Mutating an antibody Fv against an SGNH hydrolase-type esterase domain

The starting design is an Fv set against an SGNH hydrolase-type esterase domain-containing protein from unclassified Gemmatimonadota. All structures and outcomes here are computed, with no assay behind them.

Target: MPDLQQRWITDTLDLKPDVMSILIGVNDFWHTLTHGYTGTVQDYEQQYTALLDDTRRALPRVQVIVLEPFVLRTGAVDARWFPEFDQRRAAAARVASHARATFVPLQSIFDQRIRTAPPAYWAADGVHPTPAGHAVIAEHWRRAAHL

Starting design: VH: DVQLQESGPSLVKPSQTLSLTCSVTGDSIEDGVWSWIRKFPGNRLEYMGYVIIDGDTHYNPSLKSRISITRDTSKNQYYLDLNSVTTEDTATYYCANLGDGYWGQGTLVTVSA VL: DIVLTQSPATLSVTPGNSVSLSCRASQSISDNLHWYQQKSHESPRLLIKYADELESGIPSRFRGRGRGTRFRLSINSVETEDFGMYFCQQSFTLQWTFGGGTKLEIK

This is the structural model for those sequences.
């Protein structure tokens, strides 16, 4: 399945092998808005829950860090994204809580960052982070991973 | 209650550097997008550039060879330098934070021999 | 550069009547279009952000609409305090641009 922003990210070079971070949910929703494909918030939550259950089963001691899906109001991101995108953010937080994963609240982090530079500085199309946007994500997941 | 105030010369000779200061009260310039905008005779507005976190800048490409925007967070001020001015640079200059909708009152700068 | 073309350049209206101002973008800018008012001897004031979101403290007689390349600002029952210049501005790219403005004046 093609994914414009959302990939499973494992940074084995900077972390011990038992730490994993995950950021998913934006690309599927964007495709729903642009192509009429209908995945529900419930479908997203169920699939994400299953993913983390499978991860725990395969790696029982892994530290899981859930990075909140986020968007910035610029480029491709407009009023049509809301309120459903907010519901998908809440679903990601529930998934993290259920799995006892560390949750990184990227939306509120970037809502503060857009006070320091325009939205397009952090994500040119509102979805895909720039190098500056990636640096913010990396800073916060390192903090969450206690590195 | 955020206020922005421009200060600097009202008359500058051609080929000189136009230098303006924006003094900000009621908020810290360490956060925010602090811009310069000018209004020409005839009411045309032109975005000139901004300074952001860590002193990084973005400039209008039409000005990039002549413009410098800097800040001093200890004074809560940011600055405009526009080099090699001509009479076509005559305008009212505003400092602004467009994201929060704050503008200074504007200062008219005339470029004349 | 994203060019914003405002029309008409001047709009004369009797107070109490309603008006509509146009802003057209040279390419799609989604809803990243904002409206400013500038009265004589005043600084510009943000009226509407993101095409249709009324800024806090702005009277409800102001209404924005549009998406893509065509945007409008409506003023229902124009008041004498509404006369002045109106500008659209886009934030779709880091290189912000303004429209040429519409002057709203008393008929």
């Amino acid at each position: 399945m093609p994914d414009l922003q959302q990939r499973w990210i494992t940074d084995t070079l900077d972390l011990k092998p038992d730490v994993m971070s995950i950021l998913i949910g934006v690309n599927d929703f964007w495709h729903t808005l642009t192509h009429g494909y209908t995945g529900t918030v419930q479908d997203y939550e169920q699939q994400y829950t299953a993913l983390l259950d499978d991860t725990r089963r395969a790696l029982p001691r892994v530290q899981v860090i859930v990075l909140e899906p986020f968007v910035l109001r610029t480029g491709a991101v407009d009023a049509r994204w809301f309120p459903e995108f907010d519901q998908r953010r809440a679903a990601a937080a529930r998934v993290a809580s259920h799995a006892r994963a560390t949750f990184v609240p990227l939306q509120s982090i970037f809502d503060q960052r857009i006070r320091t530079a325009p939205p397009a500085y952090w994500a040119a199309d509102g979805v895909h982070p720039t190098p500056a946007g990636h640096a913010v994500i990396a800073e916060h997941w390192r903090r969450a991973a206690h590195l | 209650d955020v206020q922005l105030q421009e200060s600097g010369p009202s008359l500058v000779k051609p080929s000189q550097t136009l230098s303006l200061t924006c003094s900000v009260t009621g908020d810290s310039i360490e956060d925010g997008v602090w811009s310069w905008i000018r209004k020409f005779p005839g009411n045309r507005l032109e975005y000139m550039g901004y300074v952001i976190i860590d002193g990084d800048t973005h400039y209008n490409p039409s000005l990039k060879s002549r413009i410098s925007i800097t800040r001093d967070t200890s004074k809560n001020q940011y600055y405009l330098d526009l080099n090699s001015v001509t009479t076509e640079d005559t305008a009212t200059y505003y400092c602004a934070n467009l994201g929060d909708g704050y503008w200074g009152q504007g200062t008219l700068v005339t470029v004349s021999a | 550069d994203i060019v914003l073309t405002q029309s008409p350049a001047t709009l004369s209206v009797t107070p109490g009547n309603s008006v509509s101002l146009s802003c057209r973008a040279s390419q799609s800018i989604s809803d990243n279009l904002h409206w400013y008012q500038q009265k004589s001897h005043e600084s510009p004031r943000l009226l509407i952000k993101y095409a249709d979101e009324l800024e806090s403290g702005i009277p409800s007689r102001f209404r924005g609409r549009g998406r893509g390349t065509r945007f409008r600002l409506s003023i229902n029952s124009v008041e004498t305090e509404d006369f002045g210049m109106y500008f659209c501005q886009q934030s779709f790219t880091l290189q912000w641009t303004f429209g040429g403005g519409t002057k709203l004046e008393i008929k």

Numbering is sequential along each chain. Binder residues are marked VH or VL, and unmarked residues belong to the target. The Fv covers two segments. Along R73 to R80, a loop running into a helix, VL D31 and VL E53 form salt bridges with R73. Along R115 to Y121, VH CDR-H1 and CDR-H2 meet the target, while VH Y50, VL L94 and VL W96 gather around the loop residue P118. Each trial mutates the best design so far, called the parent.

Trial 1 combines VH D31Q and VL F92Y. The CDR-H1 aspartate rests against T116, and the CDR-L3 phenylalanine against G75. Predicted binding seems weaker than for the parent. The variant has no reliable pose, so neither the lost charge nor the added hydroxyl can be singled out.

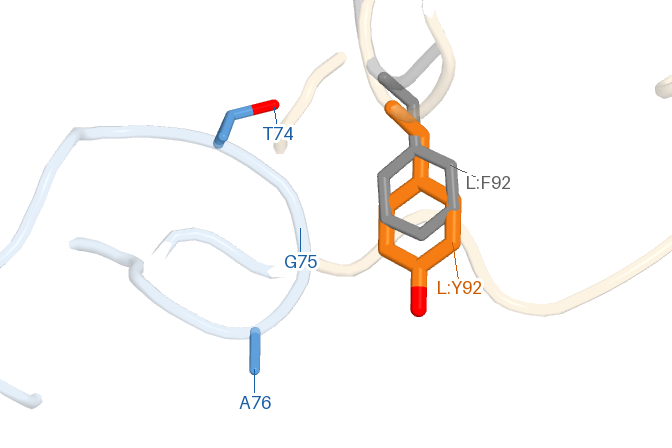
VL F92Y beside T74, G75 and A76, with the old side chain gray, the new one orange and target residues blue. Here and below, any dashes link polar atoms that lie close in one sampled model; the discussion ignores those that don't recur across predictions.

Trial 2 makes VH V33A and VH I53Y. The valine lies against A117 and P118, while the isoleucine, in CDR-H2, touches T116 and shares a backbone hydrogen bond with it. The computed consequence is greatly weakened binding, with no dependable pose. Alanine may leave a gap, or tyrosine may crowd the backbone pairing.

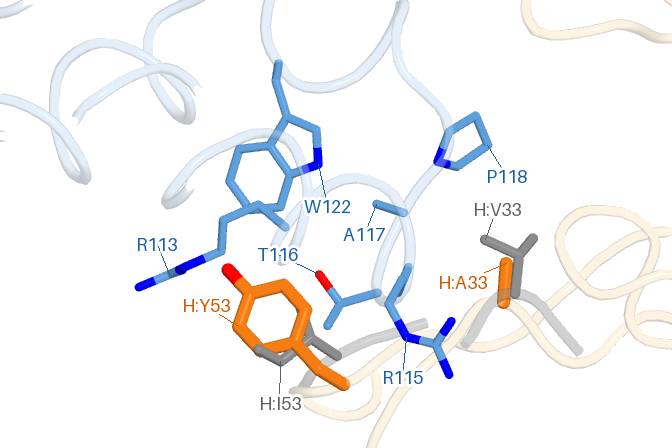
VH V33A and VH I53Y near R115, T116, A117 and P118.

Trial 3 is VL L94F alone. This CDR-L3 leucine nestles among P118, A120 and Y121. The mutation is predicted to reduce affinity sharply, and the complex cannot be placed with confidence. Phenylalanine is still hydrophobic, so its larger, flat shape is the likely problem.

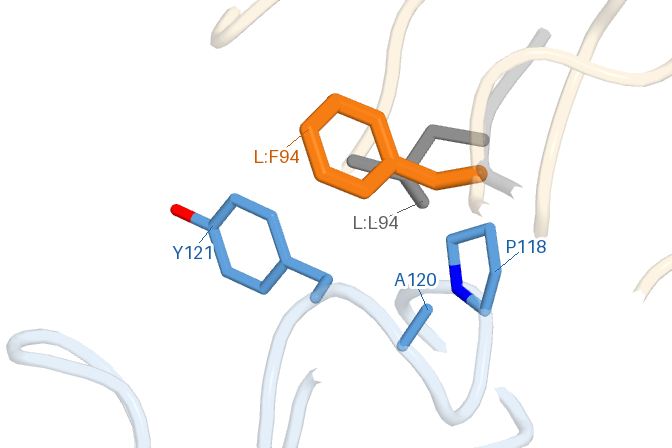
VL L94F with P118, A120 and Y121.

Trial 4 pairs VH Y50K with VL L94R, replacing two residues that both contact P118. Modelled binding falls far below the parent's, and the pose is uncertain. Burying positive charges against a nonpolar proline is probably costly, though the share of each mutation is unknown.

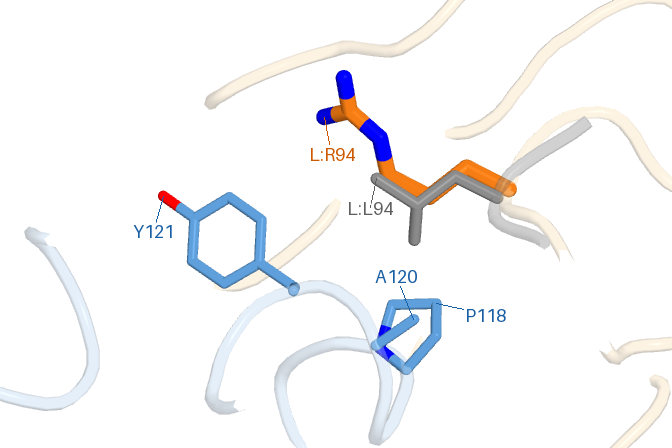
VL L94R, laid onto the earlier design's pose, near P118, A120 and Y121.

Trial 5 changes CDR-L1 with VL S30T and VL D31H. The serine hydrogen-bonds to D78. The aspartate pairs with R73, leans on D78 and hydrogen-bonds to the A79 backbone. The predicted result is much weaker binding, without a trustworthy pose. Histidine lacks the negative charge that suits R73, a plausible cause, although threonine's extra methyl could also matter.

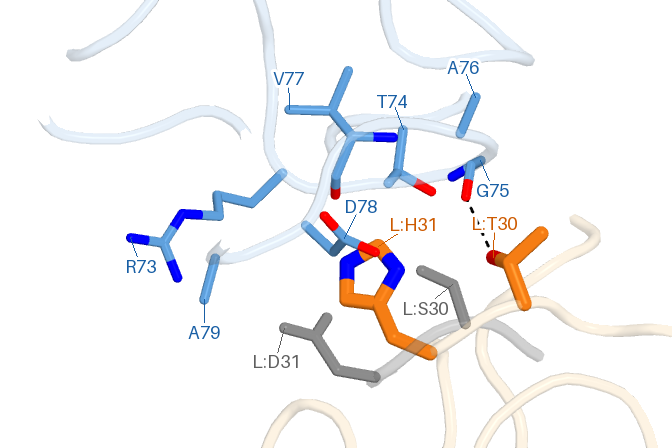
VL S30T and VL D31H along the stretch from R73 to A79.

Trial 6 introduces VH G32Y and VL F92M. The glycine makes a backbone hydrogen bond with R115, and the phenylalanine covers G75. Together they are expected to reduce affinity greatly. With no settled pose, the effect of adding a ring at one site cannot be separated from that of removing one at the other.

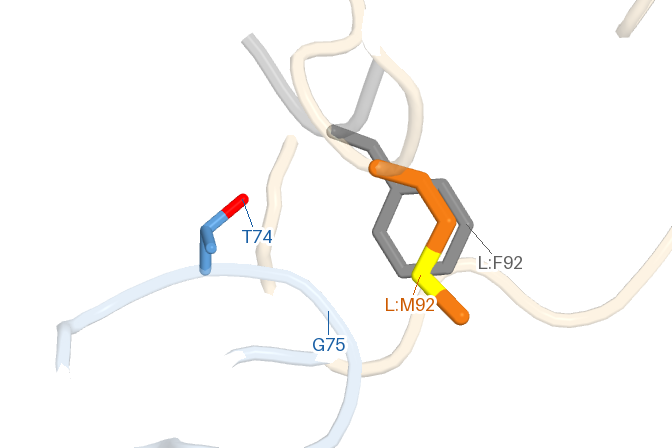
VL F92M beside T74 and G75.

Trial 7 combines VH V33S and VL S91T. The valine contacts A117 and P118, whereas the CDR-L3 serine only grazes T74. Computed binding is far weaker than the parent's, and no firm pose emerges. Both variants that shrink VH V33 fare badly, hinting that its nonpolar bulk matters, but each carries a second mutation.

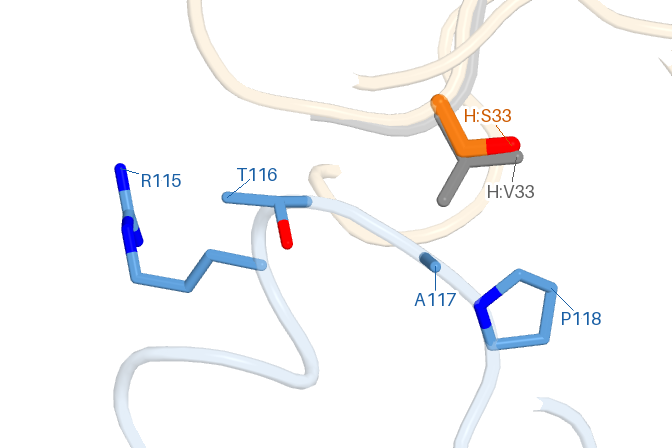
VH V33S near R115, T116, A117 and P118.

Trial 8 is VL S91R alone, at the same serine on the fringe of T74. The predicted consequence is strengthened binding, and this variant becomes the parent. The arginine itself hardly reaches T74 either. Nearby, VL F92 gains a backbone hydrogen bond to T74, while VL N32 loses its hydrogen bond and packing with that residue. The benefit may come from resettling the VL loops, since no direct arginine contact explains it.

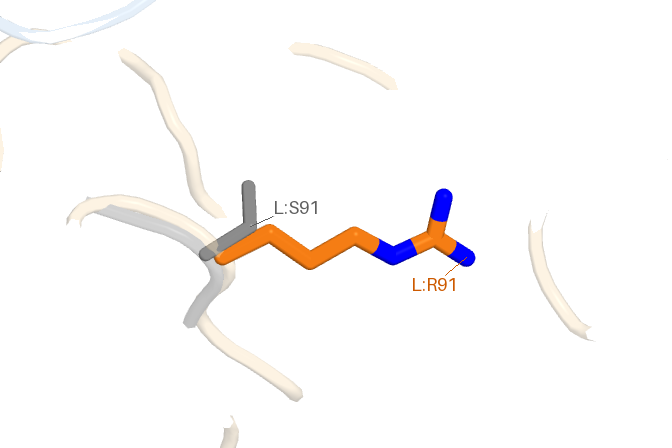
VL S91R, with no target residue close enough to be drawn.

Trial 9 makes VH I53F and VL L94W. The isoleucine sits against T116, and the leucine against P118, A120 and Y121. The pair is predicted to reduce affinity steeply, leaving no credible pose. Tryptophan is larger still than the phenylalanine of trial 3, which fits a tight space at VL 94, though VH I53F may contribute.

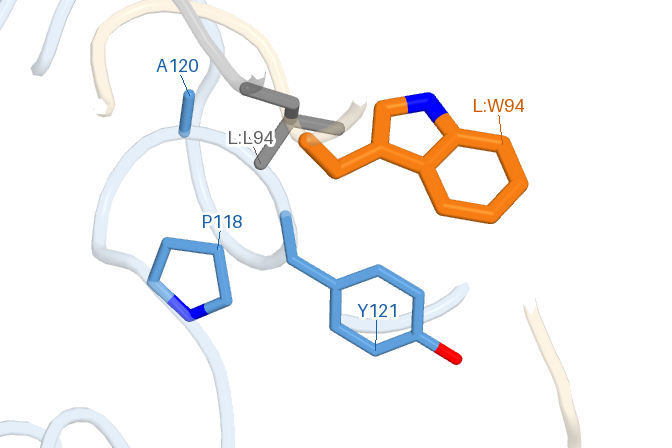
VL L94W with P118, A120 and Y121.

Trial 10 pairs VH G32R with VL F92N. The glycine bonds to R115 backbone to backbone, while the phenylalanine lies on G75 and bonds to T74 through its own backbone. Modelled binding is stronger than for the parent, and both mutations are carried forward.

VL N92 keeps the T74 bond and adds one to the G75 backbone. VL S30 switches its hydrogen bond from D78 to that backbone too, and VH V33 loses touch with P118. VH R32 no longer shows the glycine's bond and sits near the like charge of R115, which should be unfavorable. Asparagine suits the exposed backbone of a glycine, making it the more plausible source of the gain, but neither mutation is tested alone.

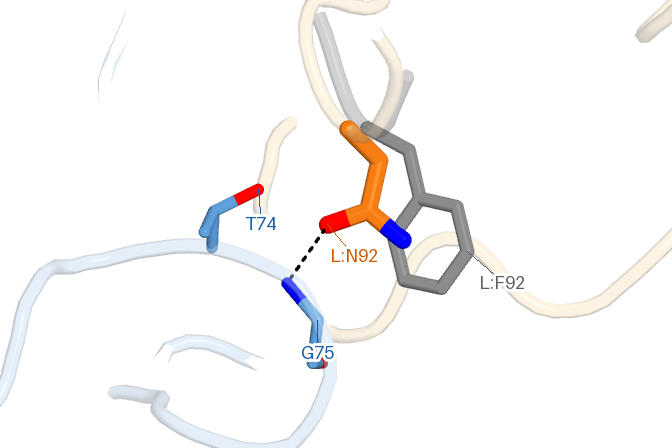
VL F92N beside T74 and G75.

Trial 11 is VH I52W alone. This CDR-H2 isoleucine fits against A117 and Y121. The computed effect is severely weakened binding, with no reliable pose. The broad indole probably cannot fit where a compact, branched side chain does.

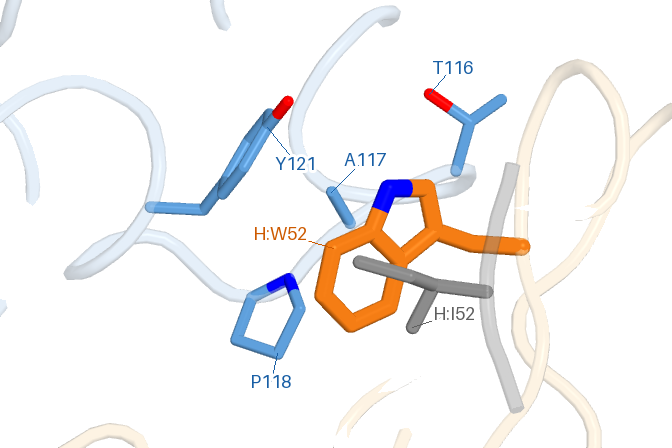
VH I52W among T116, A117, P118 and Y121.

Trial 12 combines VH I52W with VH G99P. The isoleucine contacts A117 and Y121, and the CDR-H3 glycine has no consistent contact with the target. The pair is expected to reduce affinity greatly, and the pose is again unresolved. Tryptophan alone suffices for such a loss, so little is learned about proline.

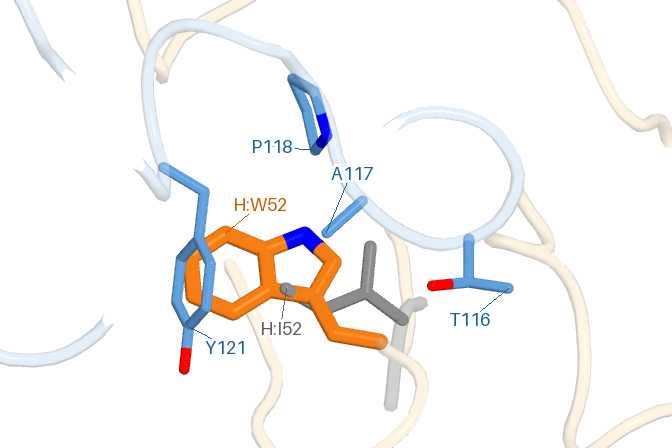
VH I52W near T116, A117, P118 and Y121.

Trial 13 joins VH I52W to VH D56N, also in CDR-H2. The aspartate, hydrogen-bonded to Y121 in the starting design, only brushes it in the current parent. Predicted binding is far below the parent's, with no convincing pose. Removing the nearby charge does not appear to compensate for the tryptophan.

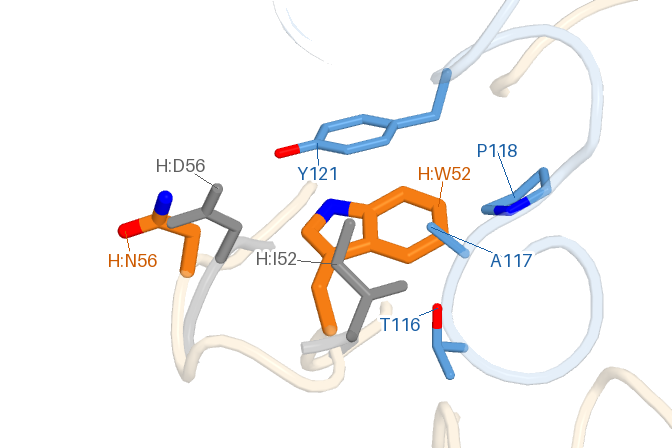
VH I52W and VH D56N, laid onto the earlier design's pose, near A117, P118 and Y121.

Trial 14 makes VH I52W and VH I53V, at neighbors that together span T116, A117 and Y121. The modelled consequence is much weaker binding, and the placement stays uncertain. Trimming the adjacent side chain apparently makes no room for the indole.

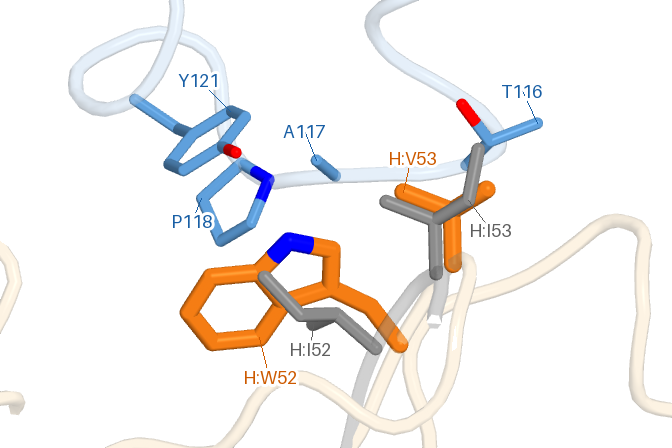
VH I52W and VH I53V beside T116, A117, P118 and Y121.

Trial 15 is VH D56N alone, at the aspartate that skims Y121. It is predicted to leave affinity about the same, and the parent is kept. Asparagine touches Y121 just as lightly, so the charge here seems dispensable. This also points to tryptophan as the cause of the loss in trial 13.

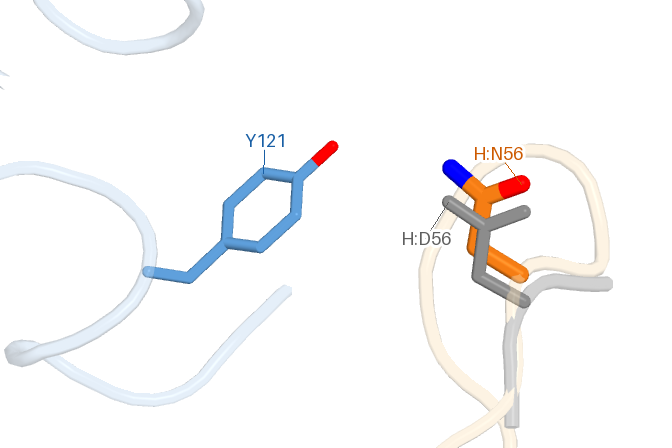
VH D56N beside Y121.

Trial 16 combines VL N32M and VL W96V. In the parent, the CDR-L1 asparagine hydrogen-bonds to the R73 backbone and the CDR-L3 tryptophan rests on P118. Computed binding is weaker than for the parent. Methionine lies against R73, T74 and D78 without the hydrogen bond, valine makes no lasting target contact, and the parent's salt bridge from VH D100 to R115 disappears. The new packing seems not to repay these losses, which cannot be apportioned between the mutations.

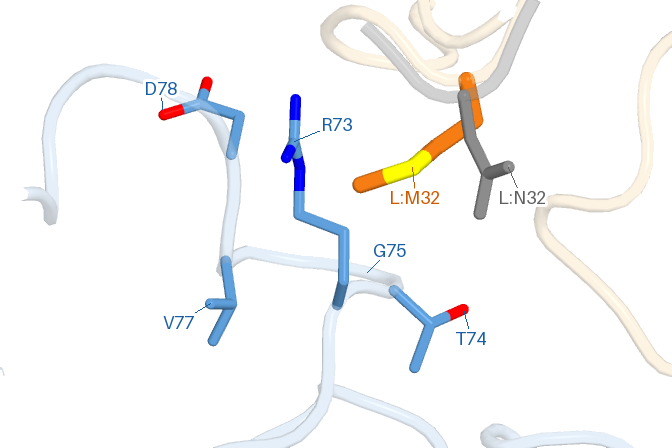
VL N32M near R73, T74 and D78.

The best design overall comes from trial 10 and carries VH G32R, VL S91R and VL F92N. Its predicted binding is far better than the starting design's, with moderate confidence in the modelled interface.

Final design: VH: DVQLQESGPSLVKPSQTLSLTCSVTGDSIEDRVWSWIRKFPGNRLEYMGYVIIDGDTHYNPSLKSRISITRDTSKNQYYLDLNSVTTEDTATYYCANLGDGYWGQGTLVTVSA VL: DIVLTQSPATLSVTPGNSVSLSCRASQSISDNLHWYQQKSHESPRLLIKYADELESGIPSRFRGRGRGTRFRLSINSVETEDFGMYFCQQRNTLQWTFGGGTKLEIK

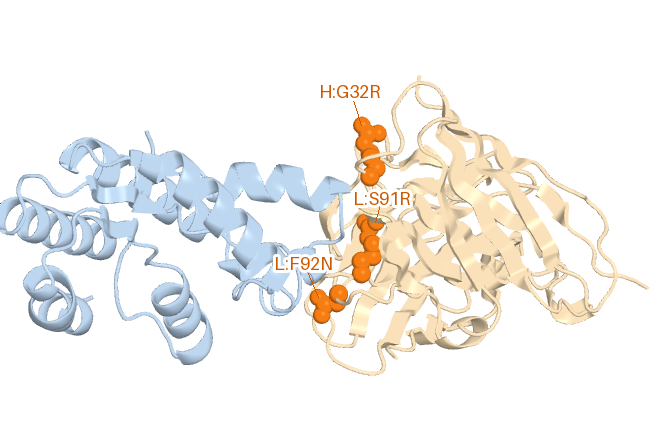
The whole final complex, with the target pale blue, the binder pale orange and side chains that differ from the start as orange spheres.

Around A117, P118 and Y121, the predictions favor closely fitted hydrophobic side chains. The evidence is clearest for VH I52 and VL L94, where single aromatic replacements are very costly. Paired mutations suggest also keeping VH V33 against A117, VH I53 against T116, and the rings of VH Y50 and VL W96 on P118.

Along R73 to A79, the favored design offers polar partners: acidic VL D31 and VL E53 for R73, and small hydrogen-bonding side chains at VL S30, VL N32 and VL N92 for the loop backbone. R115 has an acidic partner in VH D100. Arginine at VL 91 helps predicted binding, apparently indirectly, while VH 56 accepts either aspartate or asparagine. The predictions argue against extra bulk at VH 52 or VL 94 and, less directly, against positive charge around P118 or loss of the acid at VL 31.